# Designing a minibinder for nitrogen regulatory protein P-II 2

A phenylalanine on a helix, between a proline and a methionine, marks this site on the bacterial nitrogen regulatory protein P-II 2. All structures and effects on binding described here are computed, not measured.

Target: MQLVTAIIQPFMVDRLTRALRKANVPGYTVIDVEGSVNVADEPVSAMPRVRVDVAVNDARADEVMEIMANTVRTHQKGDGIVYAIPISRFVHIETGKADMKALE

Starting minibinder, 94 residues: GKKKLVKELLKLLNKFPPESVKDMAAYYGKKYGGIDPDKVTPEEFFSKFSEKVLKKLINYVKKYEDKITINDLAYYLEKLLKKYPDDVDFSKSN

The two are predicted to dock like this:
């Protein structure tokens, strides 16, 4: 299991979640966050961002990362990042299953 | 007047991907105006702003020319929406 995370501009969130649903991703979590950045005009200690988390089987992690990155890419500074980290232990609370097959 | 400023701003924003400008207008129109994101255009969105705020946006984009990204614009736009809530009237059509 991998946790795939994108940190993106807030205005891209609806585009991203539509792309995830079209790709039959079982679910996602959206979290309003802040990042530290330098803006040319002003010192900014916090830049509004959105974090989108998707838990997927290892086989789909690269596909989901590519979907997230390609969907929000403008080729400009501030597009964001996407990364994946291994989930050492996973439980689907409803079913008690230890993988995402019950959500597919 | 205001129509001229909106046209000038939209012309300056042509350097950004048009789908990204539309998404920005839809997101902030919903967040600050409760407007249906499927029904707002960039022109309609910016027409809700006062001339004062429109001039601030225009001056910001002109000052930085090619150094500004769509992401910098989105940050500055939200900052203006928070700072000048009375200078934007989303209840008014056209």
């Amino acid at each position: 299991m991998q946790l795939v995370t994108a940190i993106i501009q807030p205005f891209m969130v609806d585009r991203l979640t539509r792309a995830l649903r079209k790709a039959n991703v079982p679910g996602y979590t959206v979290i309003d966050v802040e990042g530290s950045v330098n803006v040319a005009d002003e010192p900014v200690s916090a830049m509004p961002r959105v974090r989108v988390d998707v838990a997927v089987n290892d086989a789909r992690a690269d596909e989901v990362m590519e979907i997230m990155a390609n969907t929000v890419r403008t080729h400009q500074k501030g597009d964001g990042i996407v990364y994946a980290i291994p989930i050492s232990r996973f439980v689907h609370i409803e079913t008690g299953k230890a993988d995402m097959k019950a959500l597919e | 007047g205001k129509k001229k400023l909106v046209k000038e701003l939209l012309k300056l924003l042509n350097k950004f991907p048009p789908e990204s400008v539309k998404d920005m207008a839809a997101y902030y129109g919903k967040k600050y105006g409760g407007i249906d994101p499927d029904k707002v255009t960039p022109e309609e969105f910016f027409s809700k702003f006062s001339e004062k705020v429109l001039k601030k946006l225009i001056n910001y984009v002109k000052k930085y020319e090619d150094k500004i990204t769509i992401n910098d614009l989105a940050y500055y736009l939200e900052k203006l929406l928070k700072k000048y809530p009375d200078d934007v009237d989303f209840s008014k059509s056209n």

Substitutions are always in the binder, and target residues are labelled as such. Each design builds on the running best and is compared with it. Initially that is the starting sequence, which has no reliable placement on the target and so no contacts to assign.

## Helix 2 and the surrounding binder

What does D23S/Y27E/I70V do, moving a negative charge along helix 2 and trimming a helix 5 side chain?

Prediction: The design is expected to be a weaker binder. Its placement stays uncertain, so contacts cannot say why.

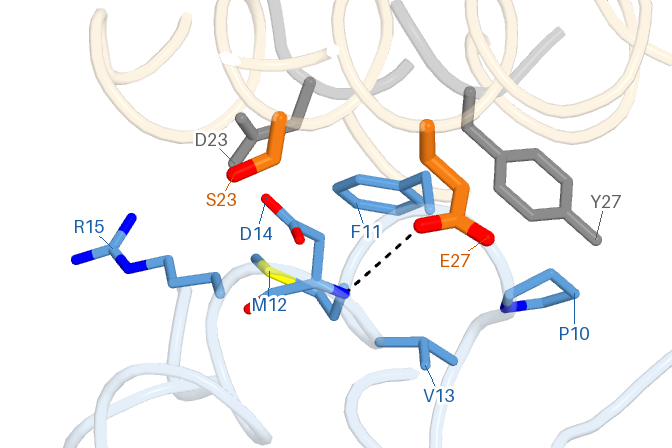
Y27E and D23S with target P10, F11 and R15, showing old side chains in gray, new ones in orange and target residues in blue. These views use one predicted model apiece and draw its polar contacts as dashes; only those that persist from model to model count as bonds in the text.

How does Y27I/Y60I/N71H fare, replacing tyrosines in helices 2 and 4 and an asparagine in helix 5?

Prediction: Weaker binding is expected, again without a dependable arrangement of the two proteins.

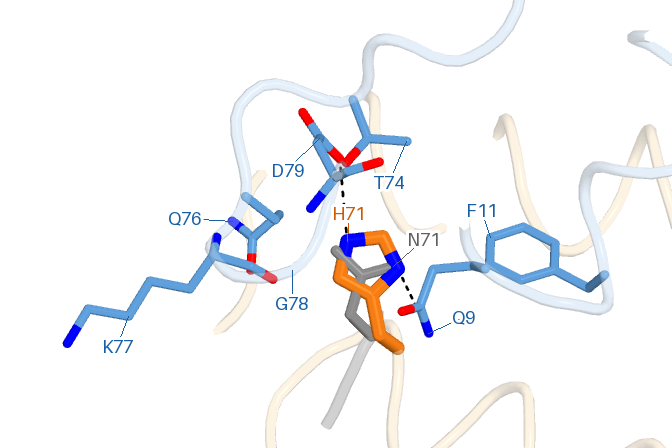
N71H with target Q9, K77, G78 and D79.

What follows from E19D/K63E/Y75A, which shortens an acid, reverses a charge and removes a ring?

Prediction: This is expected to be a weaker binder, with no settled interface.

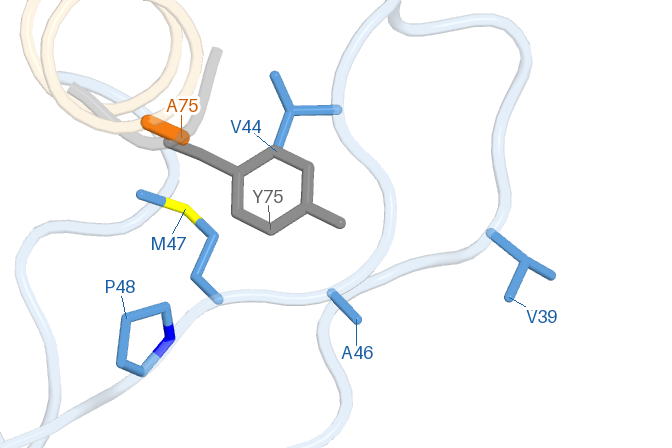
Y75A with target V39, V44 and M47.

Does moving hydroxyl groups among aromatic residues matter, as in F16Y/Y27F/Y64F?

Prediction: A weaker binder is expected, although every ring remains. Docking is still unresolved.

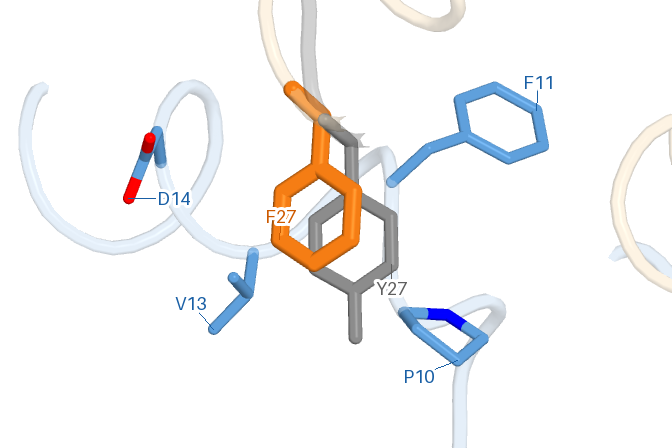
Y27F with target P10 and F11.

What happens when M24W puts a large ring in place of a flexible methionine in helix 2?

Prediction: Expected binding weakens. Tryptophan may be too bulky here, but no trustworthy contacts support that inference.

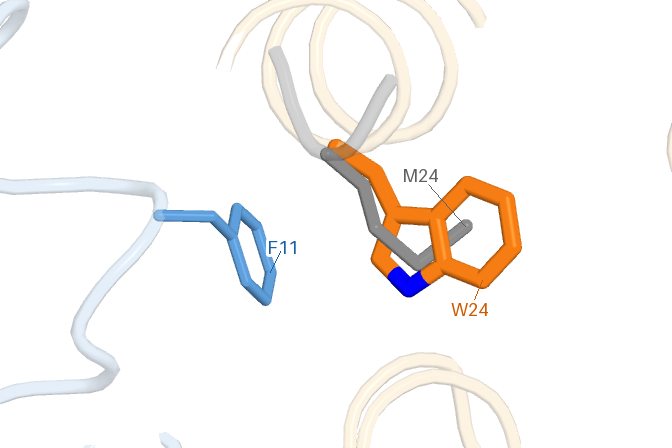
M24W with target F11.

How about E19L/Y60K/K79V, which makes two charged positions nonpolar and charges a third?

Prediction: Binding is expected to stay about the same, and placement remains doubtful. The starting sequence is retained.

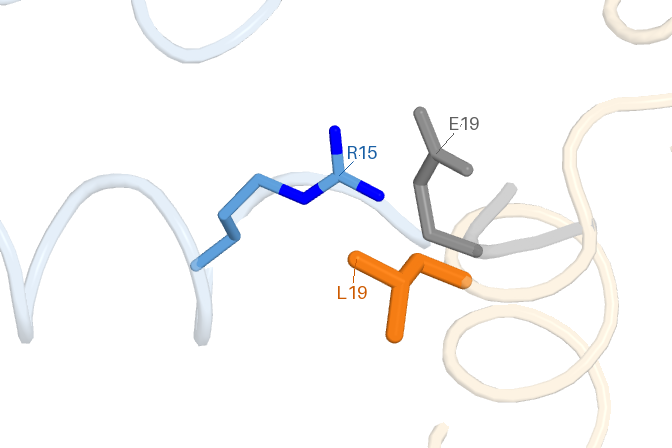
E19L with target R15.

What comes of Y27H/Y64N/E78Y, removing two tyrosines and adding one in helix 5?

Prediction: The design is expected to be a comparable binder, still without a defined position, and is not kept.

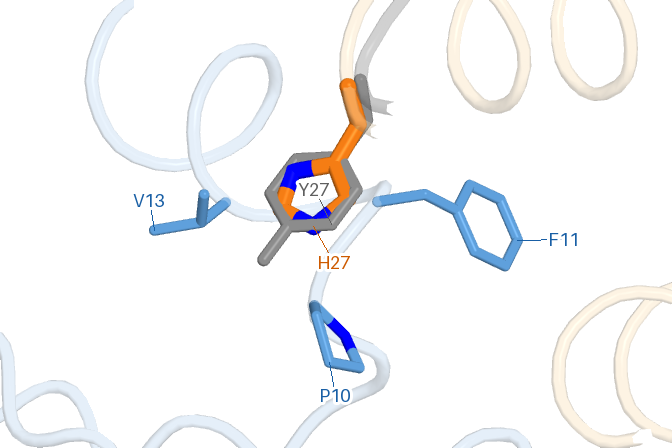
Y27H with target P10 and F11.

What is the effect of P17G/Y27A/I70V, loosening a loop and shrinking two helical side chains?

Prediction: It is expected to be a weaker binder, with no reliable interface to explain the decline.

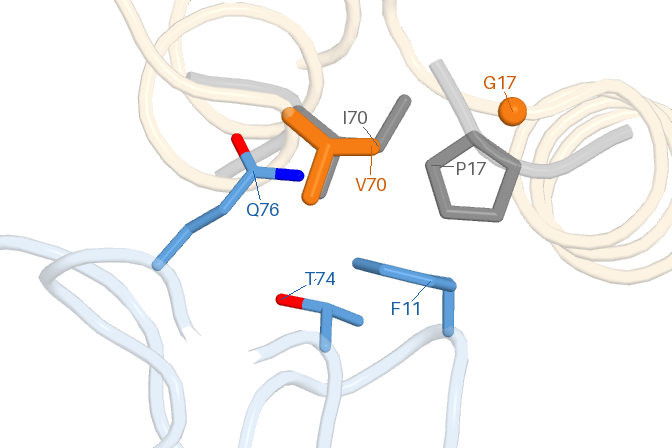
I70V and P17G with target F11, T74 and Q76.

## Helix 5 and the target's strands

What does Y75D do alone, exchanging a helix 5 ring for a short acid?

Prediction: It is expected to be a far stronger binder and becomes the running best. A well-defined complex appears, in which D75 forms a salt bridge with target R49, hydrogen-bonds to target Q9 and rests against target M47. The earlier design with alanine here never settled, suggesting that the carboxylate matters beyond simply removing bulk.

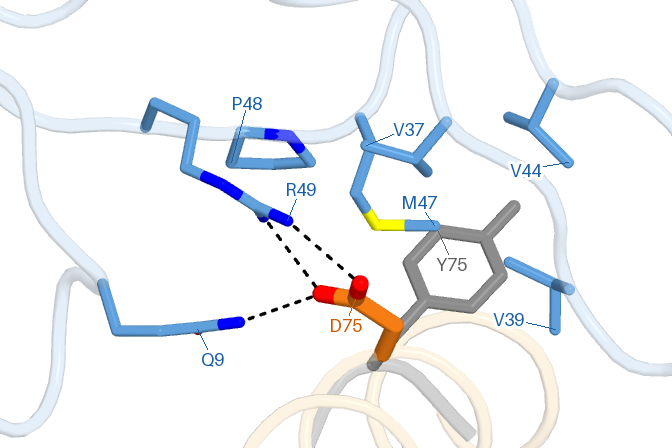
Y75D with target Q9, M47 and R49.

What if D75K reverses the charge facing target Q9, M47 and R49?

Prediction: A far weaker binder is expected, and D75 stays. The placement becomes uncertain again. Lysine cannot replace the salt bridge and probably repels the target's arginine.

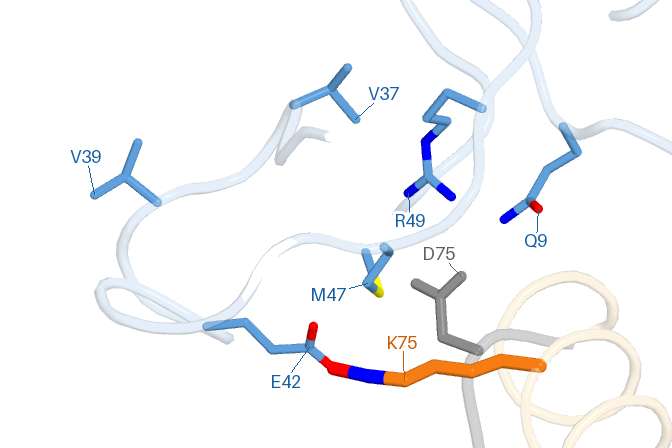
D75K with target Q9, M47 and R49.

## Contacts with the target's helix and loops

How does S20N/E78Y/K83E fare? S20 hydrogen-bonds to target R15, E78 lies against target M47 and P48, and K83 has no lasting contact.

Prediction: The design is expected to be a stronger binder, and all three substitutions carry forward. N20 and Y78 keep the same partners, E83 makes no steady contact, and T69 stops packing against target K77. A ring may suit the methionine and proline better than an acid does, but no substitution can take sole credit.

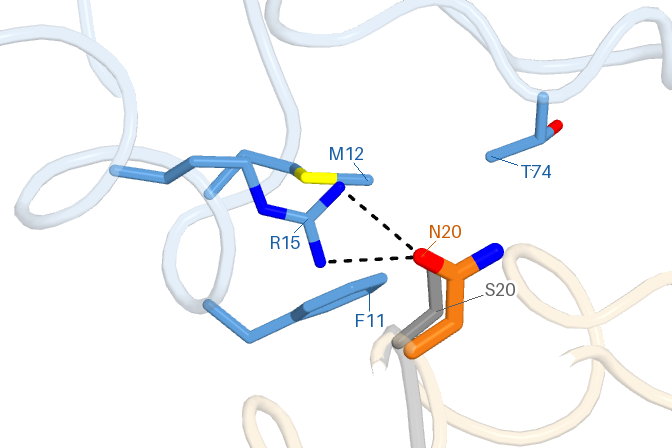
S20N with target F11, M12 and R15.

What about Y27P/Y60I/D72G? Y27 packs against target P10 and F11, Y60 meets target A40, and D72 grazes target K77.

Prediction: This is expected to be a far weaker binder. P27 and I60 keep their partners, while G72 loses touch. Elsewhere, M24 leaves target F11, Y76 leaves target A40, and T69 loses its hydrogen bond to the target K77 backbone. Proline and glycine both tend to destabilize helices, which could explain these scattered losses.

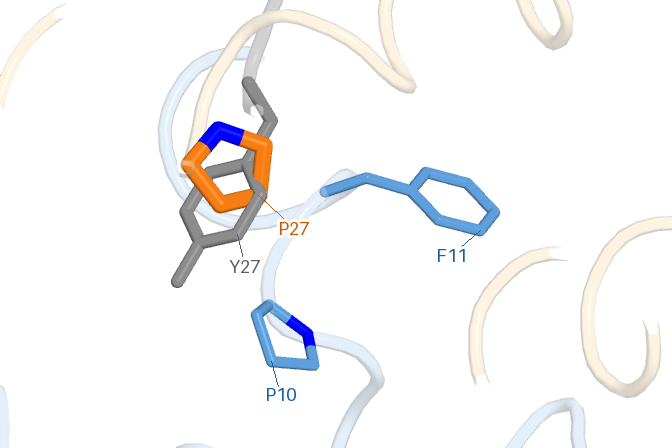
Y27P with target P10 and F11.

What does T69A/N71H/Y76M change? T69 touches target Q76 and hydrogen-bonds to the target K77 backbone. N71 hydrogen-bonds to target Q9, D79 and the backbone of target K77 and G78. Y76 covers target V39 and A40.

Prediction: Far weaker binding is expected. A69 loses its hydrogen bond, H71 adds packing but forfeits the bonds to target G78 and D79, and M76 has no steady partner. K79 reaches target M47, but Y60 and Y64 leave target A40, and Y64 loses a hydrogen bond to target D41. The added packing apparently cannot offset these losses.

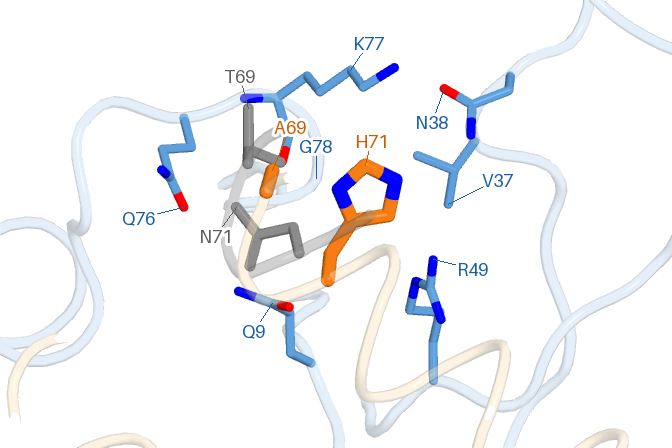
N71H and T69A with target Q9, Q76, K77 and G78.

What results from K3L/P17D/M24I? Of the three old residues, only M24 steadily touches the target, at F11.

Prediction: A stronger binder is expected, making this the running best. I24 still packs against target F11, while L3 and D17 have no lasting contact. Isoleucine may fit the ring more snugly, or the fold may benefit, but the contacts do not explain the gain.

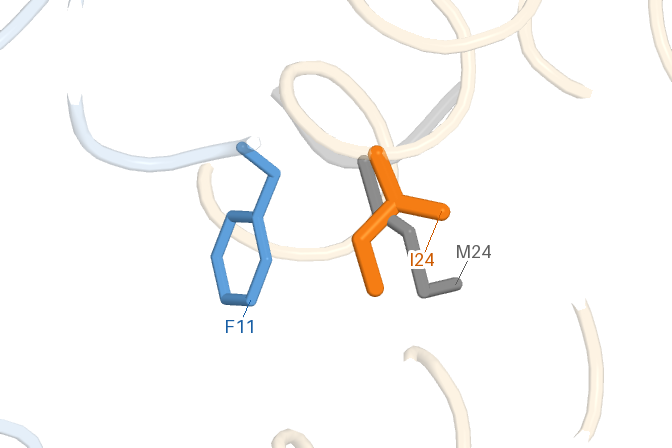
M24I with target F11.

How does E19Q/N71S/Y78S compare? E19 forms a salt bridge with target R15, N71 bonds to target Q9 and the target's K77 to D79 loop, and Y78 covers target M47 and P48.

Prediction: It is expected to be a weaker binder. Q19 only brushes target R15, and S78 only brushes target P48. S71 bonds to target Q9 but no longer to the loop, probably being too short. Small gains elsewhere, including N20 against target F11, come with losses such as D75's hydrogen bond to target Q9. Any of the three substitutions may contribute.

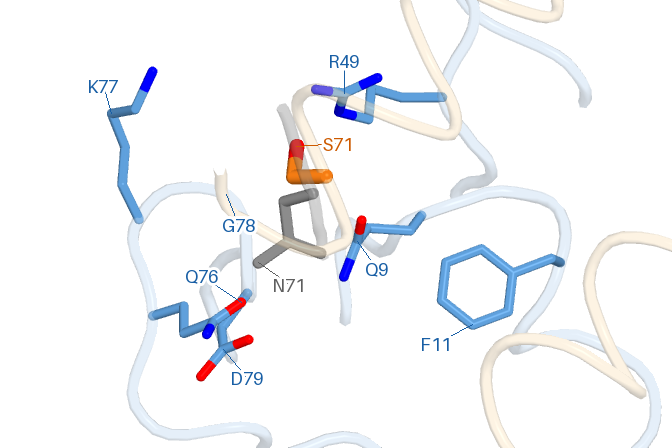
N71S with target Q9, K77, G78 and D79.

## The target's valine and methionine surface

What does K67T/K79L/F90W do? K79 packs against target V39 and forms a salt bridge with target E42, while loop residues K67 and F90 have no steady contact.

Prediction: The design is expected to be a stronger binder and is kept. L79 gives up the salt bridge but packs against target V39, V44 and M47, and T69 again packs against target K77. Leucine plausibly suits this nonpolar patch, though T67 and W90 could contribute without steadily touching the target.

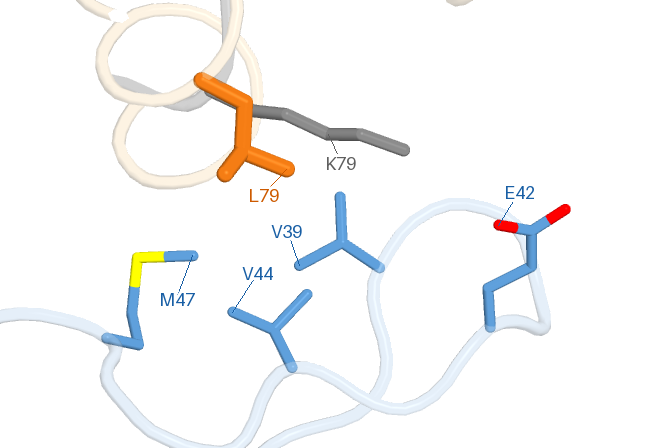
K79L with target V39, E42, V44 and M47.

## What this target wants

The best design overall carries K3L/P17D/S20N/M24I/K67T/Y75D/E78Y/K79L/K83E/F90W. It is expected to be a far stronger binder than the start, with a confidently modelled interface.

Final sequence: GKLKLVKELLKLLNKFDPENVKDIAAYYGKKYGGIDPDKVTPEEFFSKFSEKVLKKLINYVKKYEDTITINDLADYLYLLLKEYPDDVDWSKSN

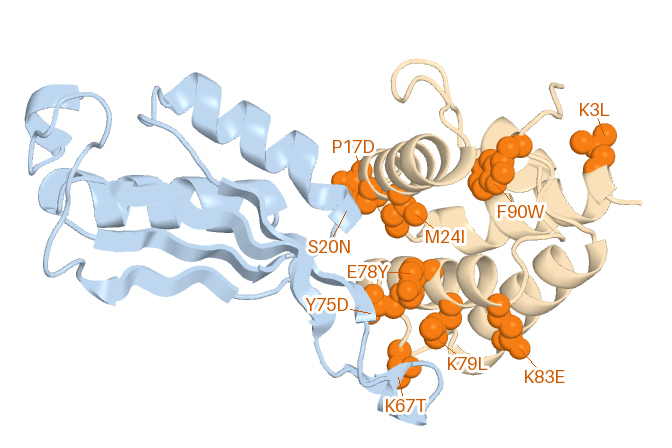
The final complex, with the target pale blue, the binder pale orange and side chains that differ from the start as orange spheres.

The predictions most clearly favor a short acid at binder position 75, facing target R49 and Q9. Nearby, they favor N71 for hydrogen bonds to the target's K77 to D79 loop, supported by T69.

Around this polar center, they favor nonpolar and aromatic packing. I24, Y27, I70 and A74 surround target F11, while Y76, Y78 and L79 cover target V39, V44, M47 and P48. Y60 and Y64 meet target A40, and Y64 also hydrogen-bonds to target D41. On helix 2, polar N20 and acidic D23 engage target R15.

The predictions argue against lysine or tyrosine at 75 and tryptophan at 24. With less certainty, because these substitutions come in groups, they also disfavor histidine or serine at 71, serine at 78, and proline or glycine within the contacting helices.